# Substitutions in a nanobody against an RNase H domain protein

The target is an RNase H type-1 domain-containing protein from Cellvibrionales.

Target sequence: MPKLDHEPLCLITSGCLQKQLSAGFLKNLGAWSYLVDHVQEQKHSSGTSFNTSSDEMALTAVVRGLEEVEIPSNIEVTVTNEFLMNGATLWLYAWKKNNWKTFTGQEIENKKLWQELEKRIDFHTKVTWKLASTTKLRPEINFVDKLCQLEIAAVISGL

Starting nanobody, numbered sequentially along the chain: QVQLQESGGGLVQAGGSLRLSCAVSGIDVDRAFVYWYRQAPGKQRELVAIITSRDLIVYADSAKGRFTISRDNTKNTVYLQMDNLKPEDTAVYYCNAFRGLSEYWGQGTQVTVSS

Computed backbone of the complex, before any changes:
Amino acid sequence: MPKLDHEPLCLITSGCLQKQLSAGFLKNLGAWSYLVDHVQEQKHSSGTSFNTSSDEMALTAVVRGLEEVEIPSNIEVTVTNEFLMNGATLWLYAWKKNNWKTFTGQEIENKKLWQELEKRIDFHTKVTWKLASTTKLRPEINFVDKLCQLEIAAVISGL
Amino acid sequence: QVQLQESGGGLVQAGGSLRLSCAVSGIDVDRAFVYWYRQAPGKQRELVAIITSRDLIVYADSAKGRFTISRDNTKNTVYLQMDNLKPEDTAVYYCNAFRGLSEYWGQGTQVTVSS
């Protein structure tokens, strides 16, 4: 019987930080965005956070994007953040076996988000990963980057 | 060869309306992601609206409720309907399209809103 998991869903993600402009509370404004792209529909979302990092925003985008897909599926995740790519594909299993600690015994940064990512990966049928090139010529990559920029701009204009 | 040609700009009083057009040749606009940007003198270019090849539409906060992006596939044209215009909307408006691995820009059309 055919199932949704035989047609891949593409999850394209972005995370960014606002360059400091003025008042101190803008120092660590970040945004995350995603596009879920499937043959029959597209869905997008975005948001912001204060006191964050580009790594945290990139990871948030992936976790929220995987949560958007409520039926276990085959998902291809595109990221632009190399640390996130390495964490998801090389380090996640080792961190889990080591109680989410570095080799020096300290908790990994963003532990809760990495734990959520692991849960989302386990929920889905198959999650594969791509690191996008540094060019922003592909329409879907440009789109999620622009969503992040719009979120940042909206917060700034409301101040 | 791909060309984007904006039109419909001009001088309008505050509270008025304009409809900008981005006529596209050389590519099918229904397979492109199309953006409207604007740039006021001395300011950075800013995004106004997006329409994807699958009709997903996104607006900047400054445009929500006042501007409407649309696409006419038979004319291969994207529109920006601008209502309740304000002096701060004064800018050169540009359309921009992504198709495949290529990005295209129009030359822009001036919109001037007098108080």

All structures and binding outcomes here are computed predictions, not measurements.

1. Q: How does the starting nanobody respond to Y35W/Y59F, in CDR1 and CDR2?

A: The mutant ranks far worse. Binder Y35 hydrogen-bonds to target N142 and lies against target K146. The bulkier tryptophan touches target P139 and N142 but keeps neither original interaction. Binder position 59 only grazes target L150 with either ring, so Y35W is the likelier cause, although the pair does not isolate it.

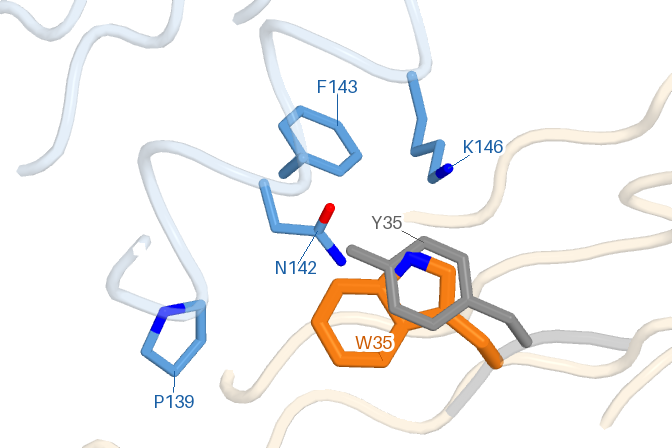
Binder Y35W, with the old side chain in gray, the new one in orange, and target P139, N142, F143 and K146 in blue. Throughout, dashed lines are the polar contacts of just the one model drawn; the text counts only contacts that most of the models share.

2. Q: What does L56V, a shorter side chain in CDR2, do?

A: It ranks worse than the start. Binder L56 rests against target H44 and F143, whereas valine meets target Q42 and H44 and no longer reaches F143. Binder L101 also loses its contact with target R138. The extra length of leucine may be needed to cover the target's aromatic ring.

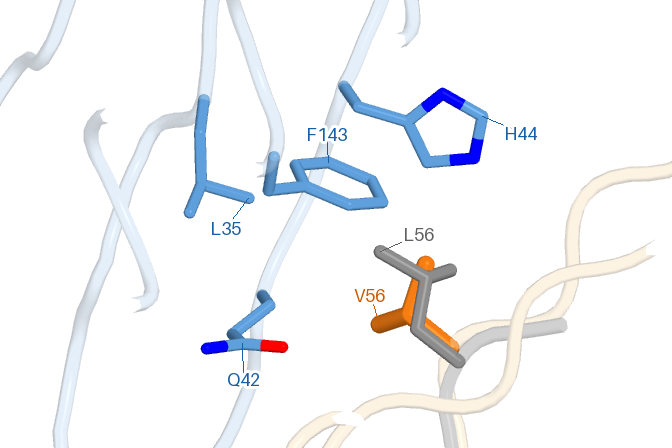
Binder L56V beside target L35, Q42, H44 and F143.

3. Q: What happens when F33G removes a CDR1 side chain?

A: The result ranks far worse than the start. Binder F33 lies across P139, E140 and F143 on a target helix. With glycine there, the nanobody cannot be placed reliably on the target. The loss of a broad nonpolar surface is a likely reason, and glycine may also loosen the loop.

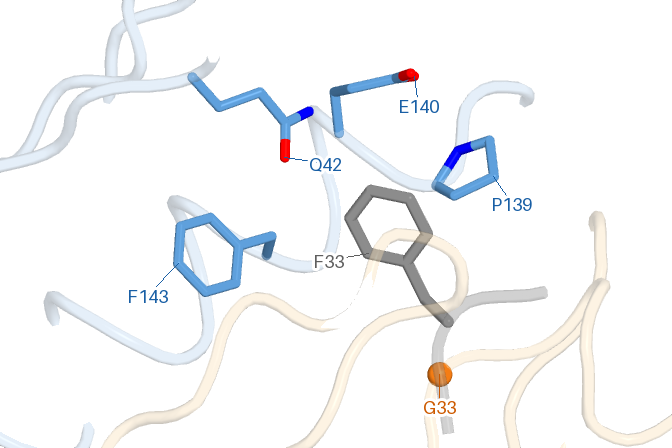
Binder F33G with target Q42, P139, E140 and F143.

4. Q: How does Y35N, in CDR1, compare with the start?

A: It ranks far worse. Binder Y35 reaches both N142 and K146 of the target, but the mutant's position is too uncertain to assign new contacts. Asparagine can also form hydrogen bonds, so what it lacks is probably the reach and packing surface of the tyrosine ring.

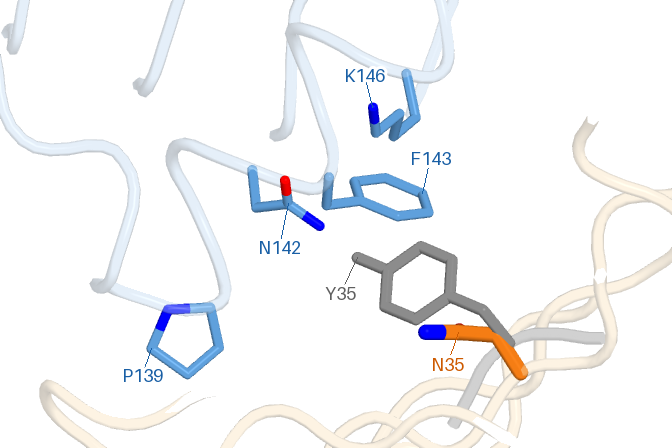
Binder Y35N laid onto the earlier design's pose, with target P139, N142, F143 and K146.

5. Q: What comes of putting a ring into CDR3 with L101F?

A: This mutant ranks worse, leaving the start as the best design so far. Binder L101 leans on target R138, and phenylalanine keeps that contact while adding target K136. The contacts do not explain the drop, but they show that touching more of the target need not improve a design.

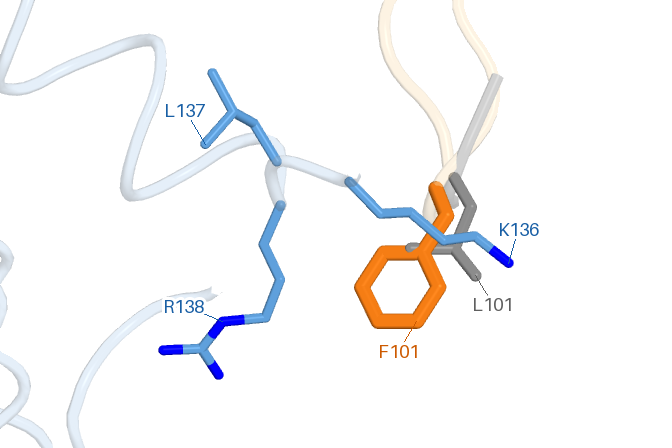
Binder L101F near target K136, L137 and R138.

6. Q: Where does F98N, which trades a CDR3 ring for an amide, rank?

A: It ranks better and becomes the best design so far. Binder F98 presses against target P139 and N142. Asparagine keeps the proline contact and forms a hydrogen bond to N142. A phenyl ring offers no conventional hydrogen bond to that target amide, so a polar partner plausibly suits it better. F98N is carried forward.

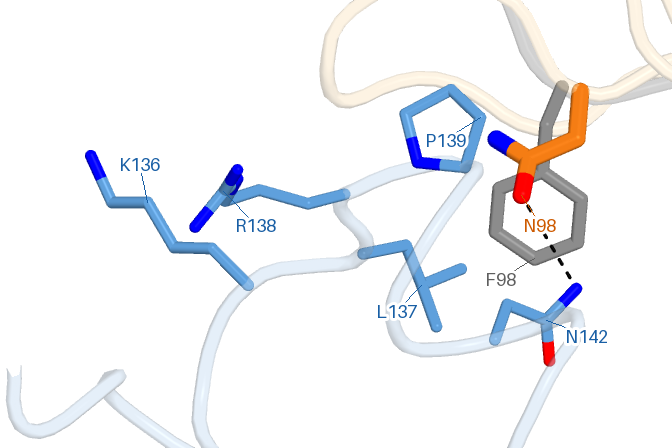
Binder F98N with target K136, L137, R138, P139 and N142.

7. Q: With F98N in place, what is the effect of Y35N/R99V, in CDR1 and CDR3?

A: The pair ranks worse than the best design so far. Binder N35 loses the tyrosine's hydrogen bond to target N142 and only brushes target K146. Binder position 99 hardly meets target P139 before or after. New contacts, from binder I50 to target K146 and binder D61 to target A154, apparently do not make up for the missing ring. The drop is smaller than for Y35N alone, but the background also differs, so R99V cannot be credited.

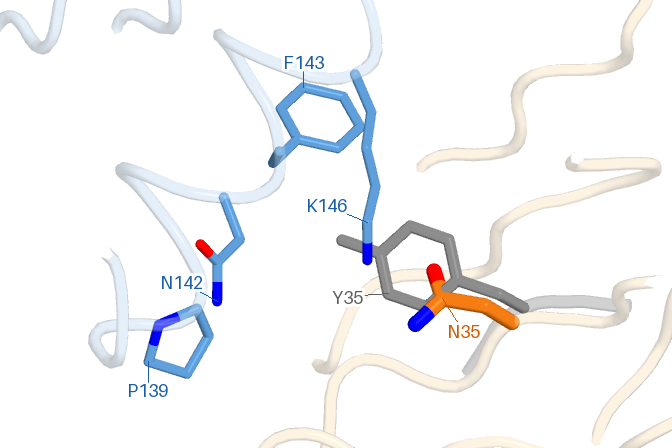
Binder Y35N among target P139, N142, F143 and K146.

8. Q: How does the CDR3 pair N98P/S102N fare?

A: It ranks far worse. Proline at binder position 98 still touches target N142, but gives up the hydrogen bond to it and the contact with target P139. Binder position 102 has no lasting contact in either form. Binder L101 leaves target R138, while binder Y35 and Y37 gain hydrogen bonds to the target's F143 backbone and K146, respectively. Proline has no polar side chain and may distort the loop, though its effect is not isolated.

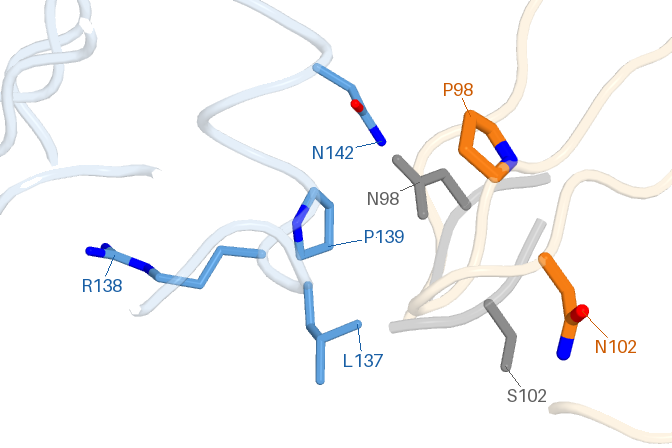
Binder N98P/S102N with target L137, R138, P139 and N142.

9. Q: What follows when T52K brings a positive charge into CDR2?

A: The design ranks far worse. Binder T52 hydrogen-bonds to target Q42 and sits against target F143, a double role that suits its hydroxyl and methyl groups. The lysine mutant yields no dependable model of the complex. A long, charged side chain is probably hard to fit beside that ring.

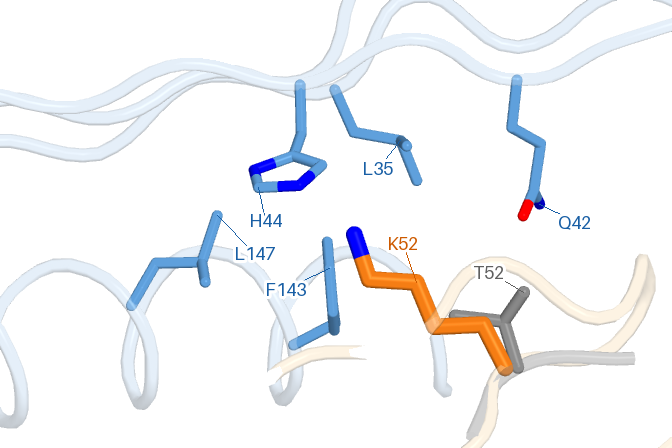
Binder T52K laid onto the earlier design's pose, with target L35, Q42, H44, F143 and L147.

10. Q: What does F33L, a smaller hydrophobic residue in CDR1, do?

A: This substitution ranks far worse. Of the phenylalanine's target partners, P139, E140 and F143, leucine retains only F143. Hydrogen bonds from binder Y35 to target N142 and binder T52 to target Q42 also disappear, as does the contact of binder V58 with target H44. The flat ring seems to seat the neighboring interface in a way that hydrophobicity alone does not.

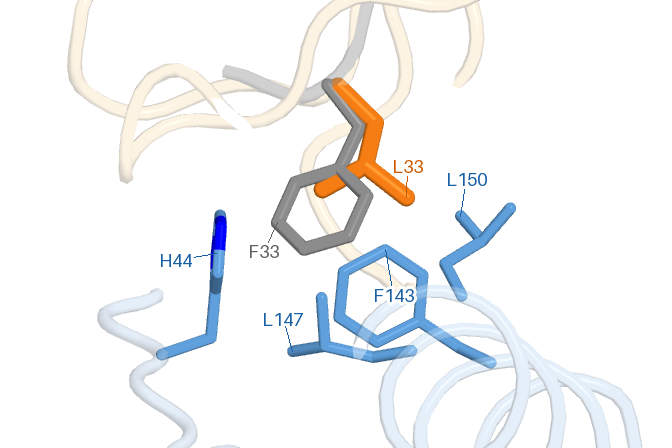
Binder F33L, with the old binder laid onto the new pose, near target H44, F143, L147 and L150.

11. Q: How does an acid at the same position, F33D, rank?

A: Far worse than the best design so far. The ring that covered target P139, E140 and F143 is gone, and no trustworthy placement emerges. Aspartate would put a charge against a largely nonpolar patch and might also be repelled by target E140.

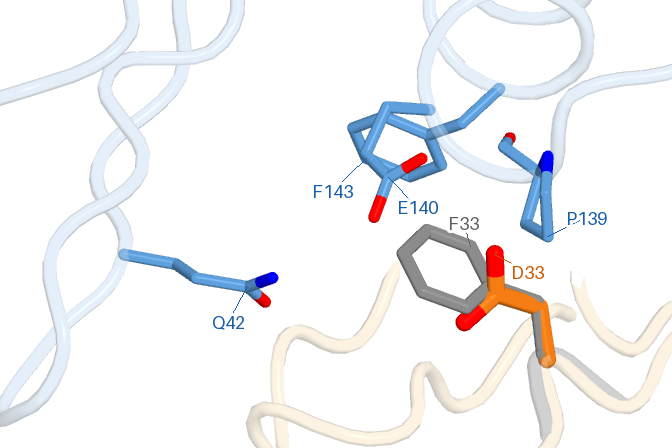
Binder F33D laid onto the earlier design's pose, with target Q42, P139, E140 and F143.

12. Q: What is the result of T52L/R99S, in CDR2 and CDR3?

A: Together they rank far worse, and the arrangement of the complex becomes uncertain. Leucine is larger than binder T52 and cannot reproduce its hydrogen bond to target Q42. Binder R99 only skimmed target P139, so suspicion falls mainly on T52L. Alongside T52K, this suggests that position 52 needs to be small and polar.

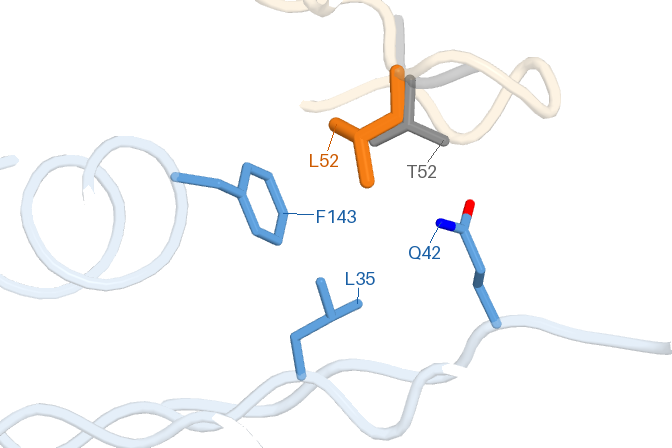
Binder T52L beside target L35, Q42 and F143.

13. Q: How does the nanobody take Y35A/L101F, in CDR1 and CDR3?

A: The mutant ranks far worse. Binder Y35 engaged target N142 and K146, and binder L101 engaged target R138. Now the nanobody shifts on the target, and neither replacement holds a stable contact. L101F was already unfavorable alone, as was shortening Y35 to asparagine, so both substitutions may contribute.

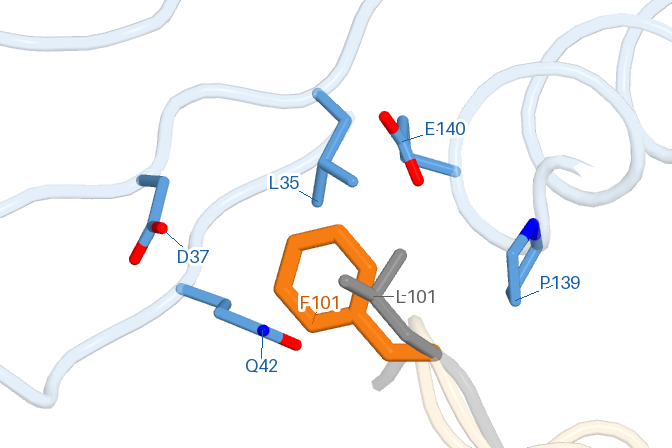
Binder L101F, with the old binder laid onto the new pose, and target L35, D37, Q42, P139 and E140.

14. Q: What happens when S102A removes a hydroxyl from CDR3?

A: The rank is essentially unchanged. Neither serine nor alanine at this binder position contacts the target consistently, so the hydroxyl appears to matter little. S102A is not carried forward.

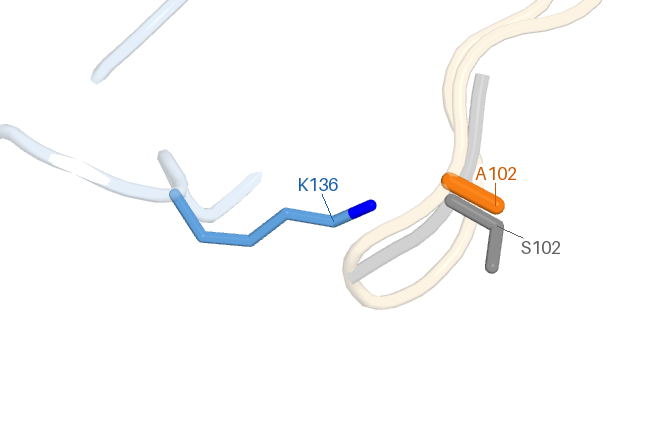
Binder S102A with target K136.

15. Q: Where do two acids in CDR3, N98E/L101D, leave the design?

A: It ranks about level with the best design so far. Binder E98 preserves the contact with target P139 and the hydrogen bond to target N142, against which it now also rests. Binder D101 replaces leucine's packing with a salt bridge to target R138. Elsewhere, binder Y37 gains a hydrogen bond to target K146, and binder Y35 loses its bond to target N142. The gains may be offset by that loss or by the cost of pulling charges out of water. Neither substitution is kept.

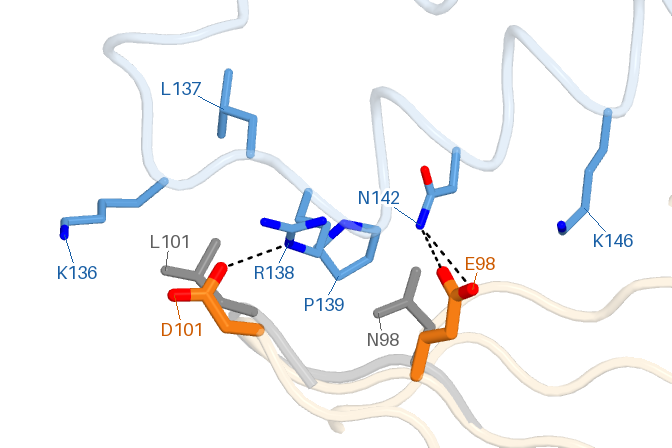
Binder N98E/L101D with target K136, L137, R138, P139, N142 and K146.

16. Q: What does R54K/G100N, in CDR2 and CDR3, do?

A: It ranks better, and both substitutions are kept. Binder R54 forms a salt bridge with target D37, hydrogen-bonds to the target backbone at H38 and V39, and lies against target V39 and Q42. Lysine retains the salt bridge, the V39 backbone bond and the Q42 contact. Binder G100 just brushes target L137, R138 and P139, while asparagine makes no persistent contact. These contacts do not account for the gain, and neither substitution can be credited alone.

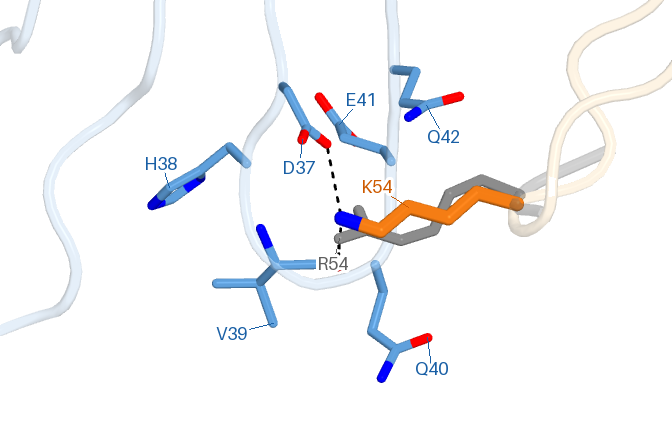
Binder R54K with target D37, H38, V39, Q40, E41 and Q42.

The best design overall is F98N/R54K/G100N. It ranks far better than the start, and its interface is predicted with confidence.

Final sequence: QVQLQESGGGLVQAGGSLRLSCAVSGIDVDRAFVYWYRQAPGKQRELVAIITSKDLIVYADSAKGRFTISRDNTKNTVYLQMDNLKPEDTAVYYCNANRNLSEYWGQGTQVTVSS

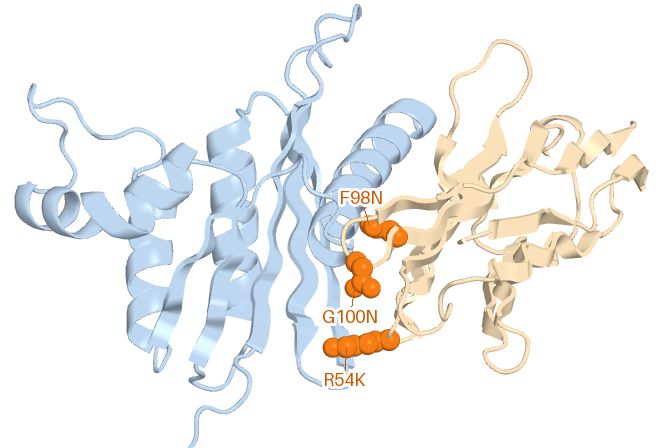
The final complex, with the target in pale blue, the binder in pale orange, and side chains that differ from the start as orange spheres.

What does this target want from a binder? The predictions favor nonpolar cover around target F143, supplied by binder F33, I50, L56 and V58 together with T52. Phenylalanine is strongly preferred at binder position 33, and leucine beats valine at 56. At 52, they favor the small, polar threonine, which also bonds to target Q42. At 35, they favor tyrosine lying against target K146. Its hydrogen bond to target N142 looks less important, since the final design lacks it.

Around this core, the predictions favor polar partners. Binder position 54 pairs a positive charge with target D37, though only arginine and lysine are compared. Position 98 does best with a side chain that hydrogen-bonds to target N142, and in the final design its asparagine also bonds to the backbone of target L137. Leucine at binder position 101 suits target R138, and aspartate is tolerated there alongside N98E.

The predictions argue against removing the binder's ring at 33, shrinking 35 or 56, and placing lysine at 52 or phenylalanine at 101. Tryptophan at 35, leucine at 52 and proline at 98 also look best avoided, although each appears only with a second substitution.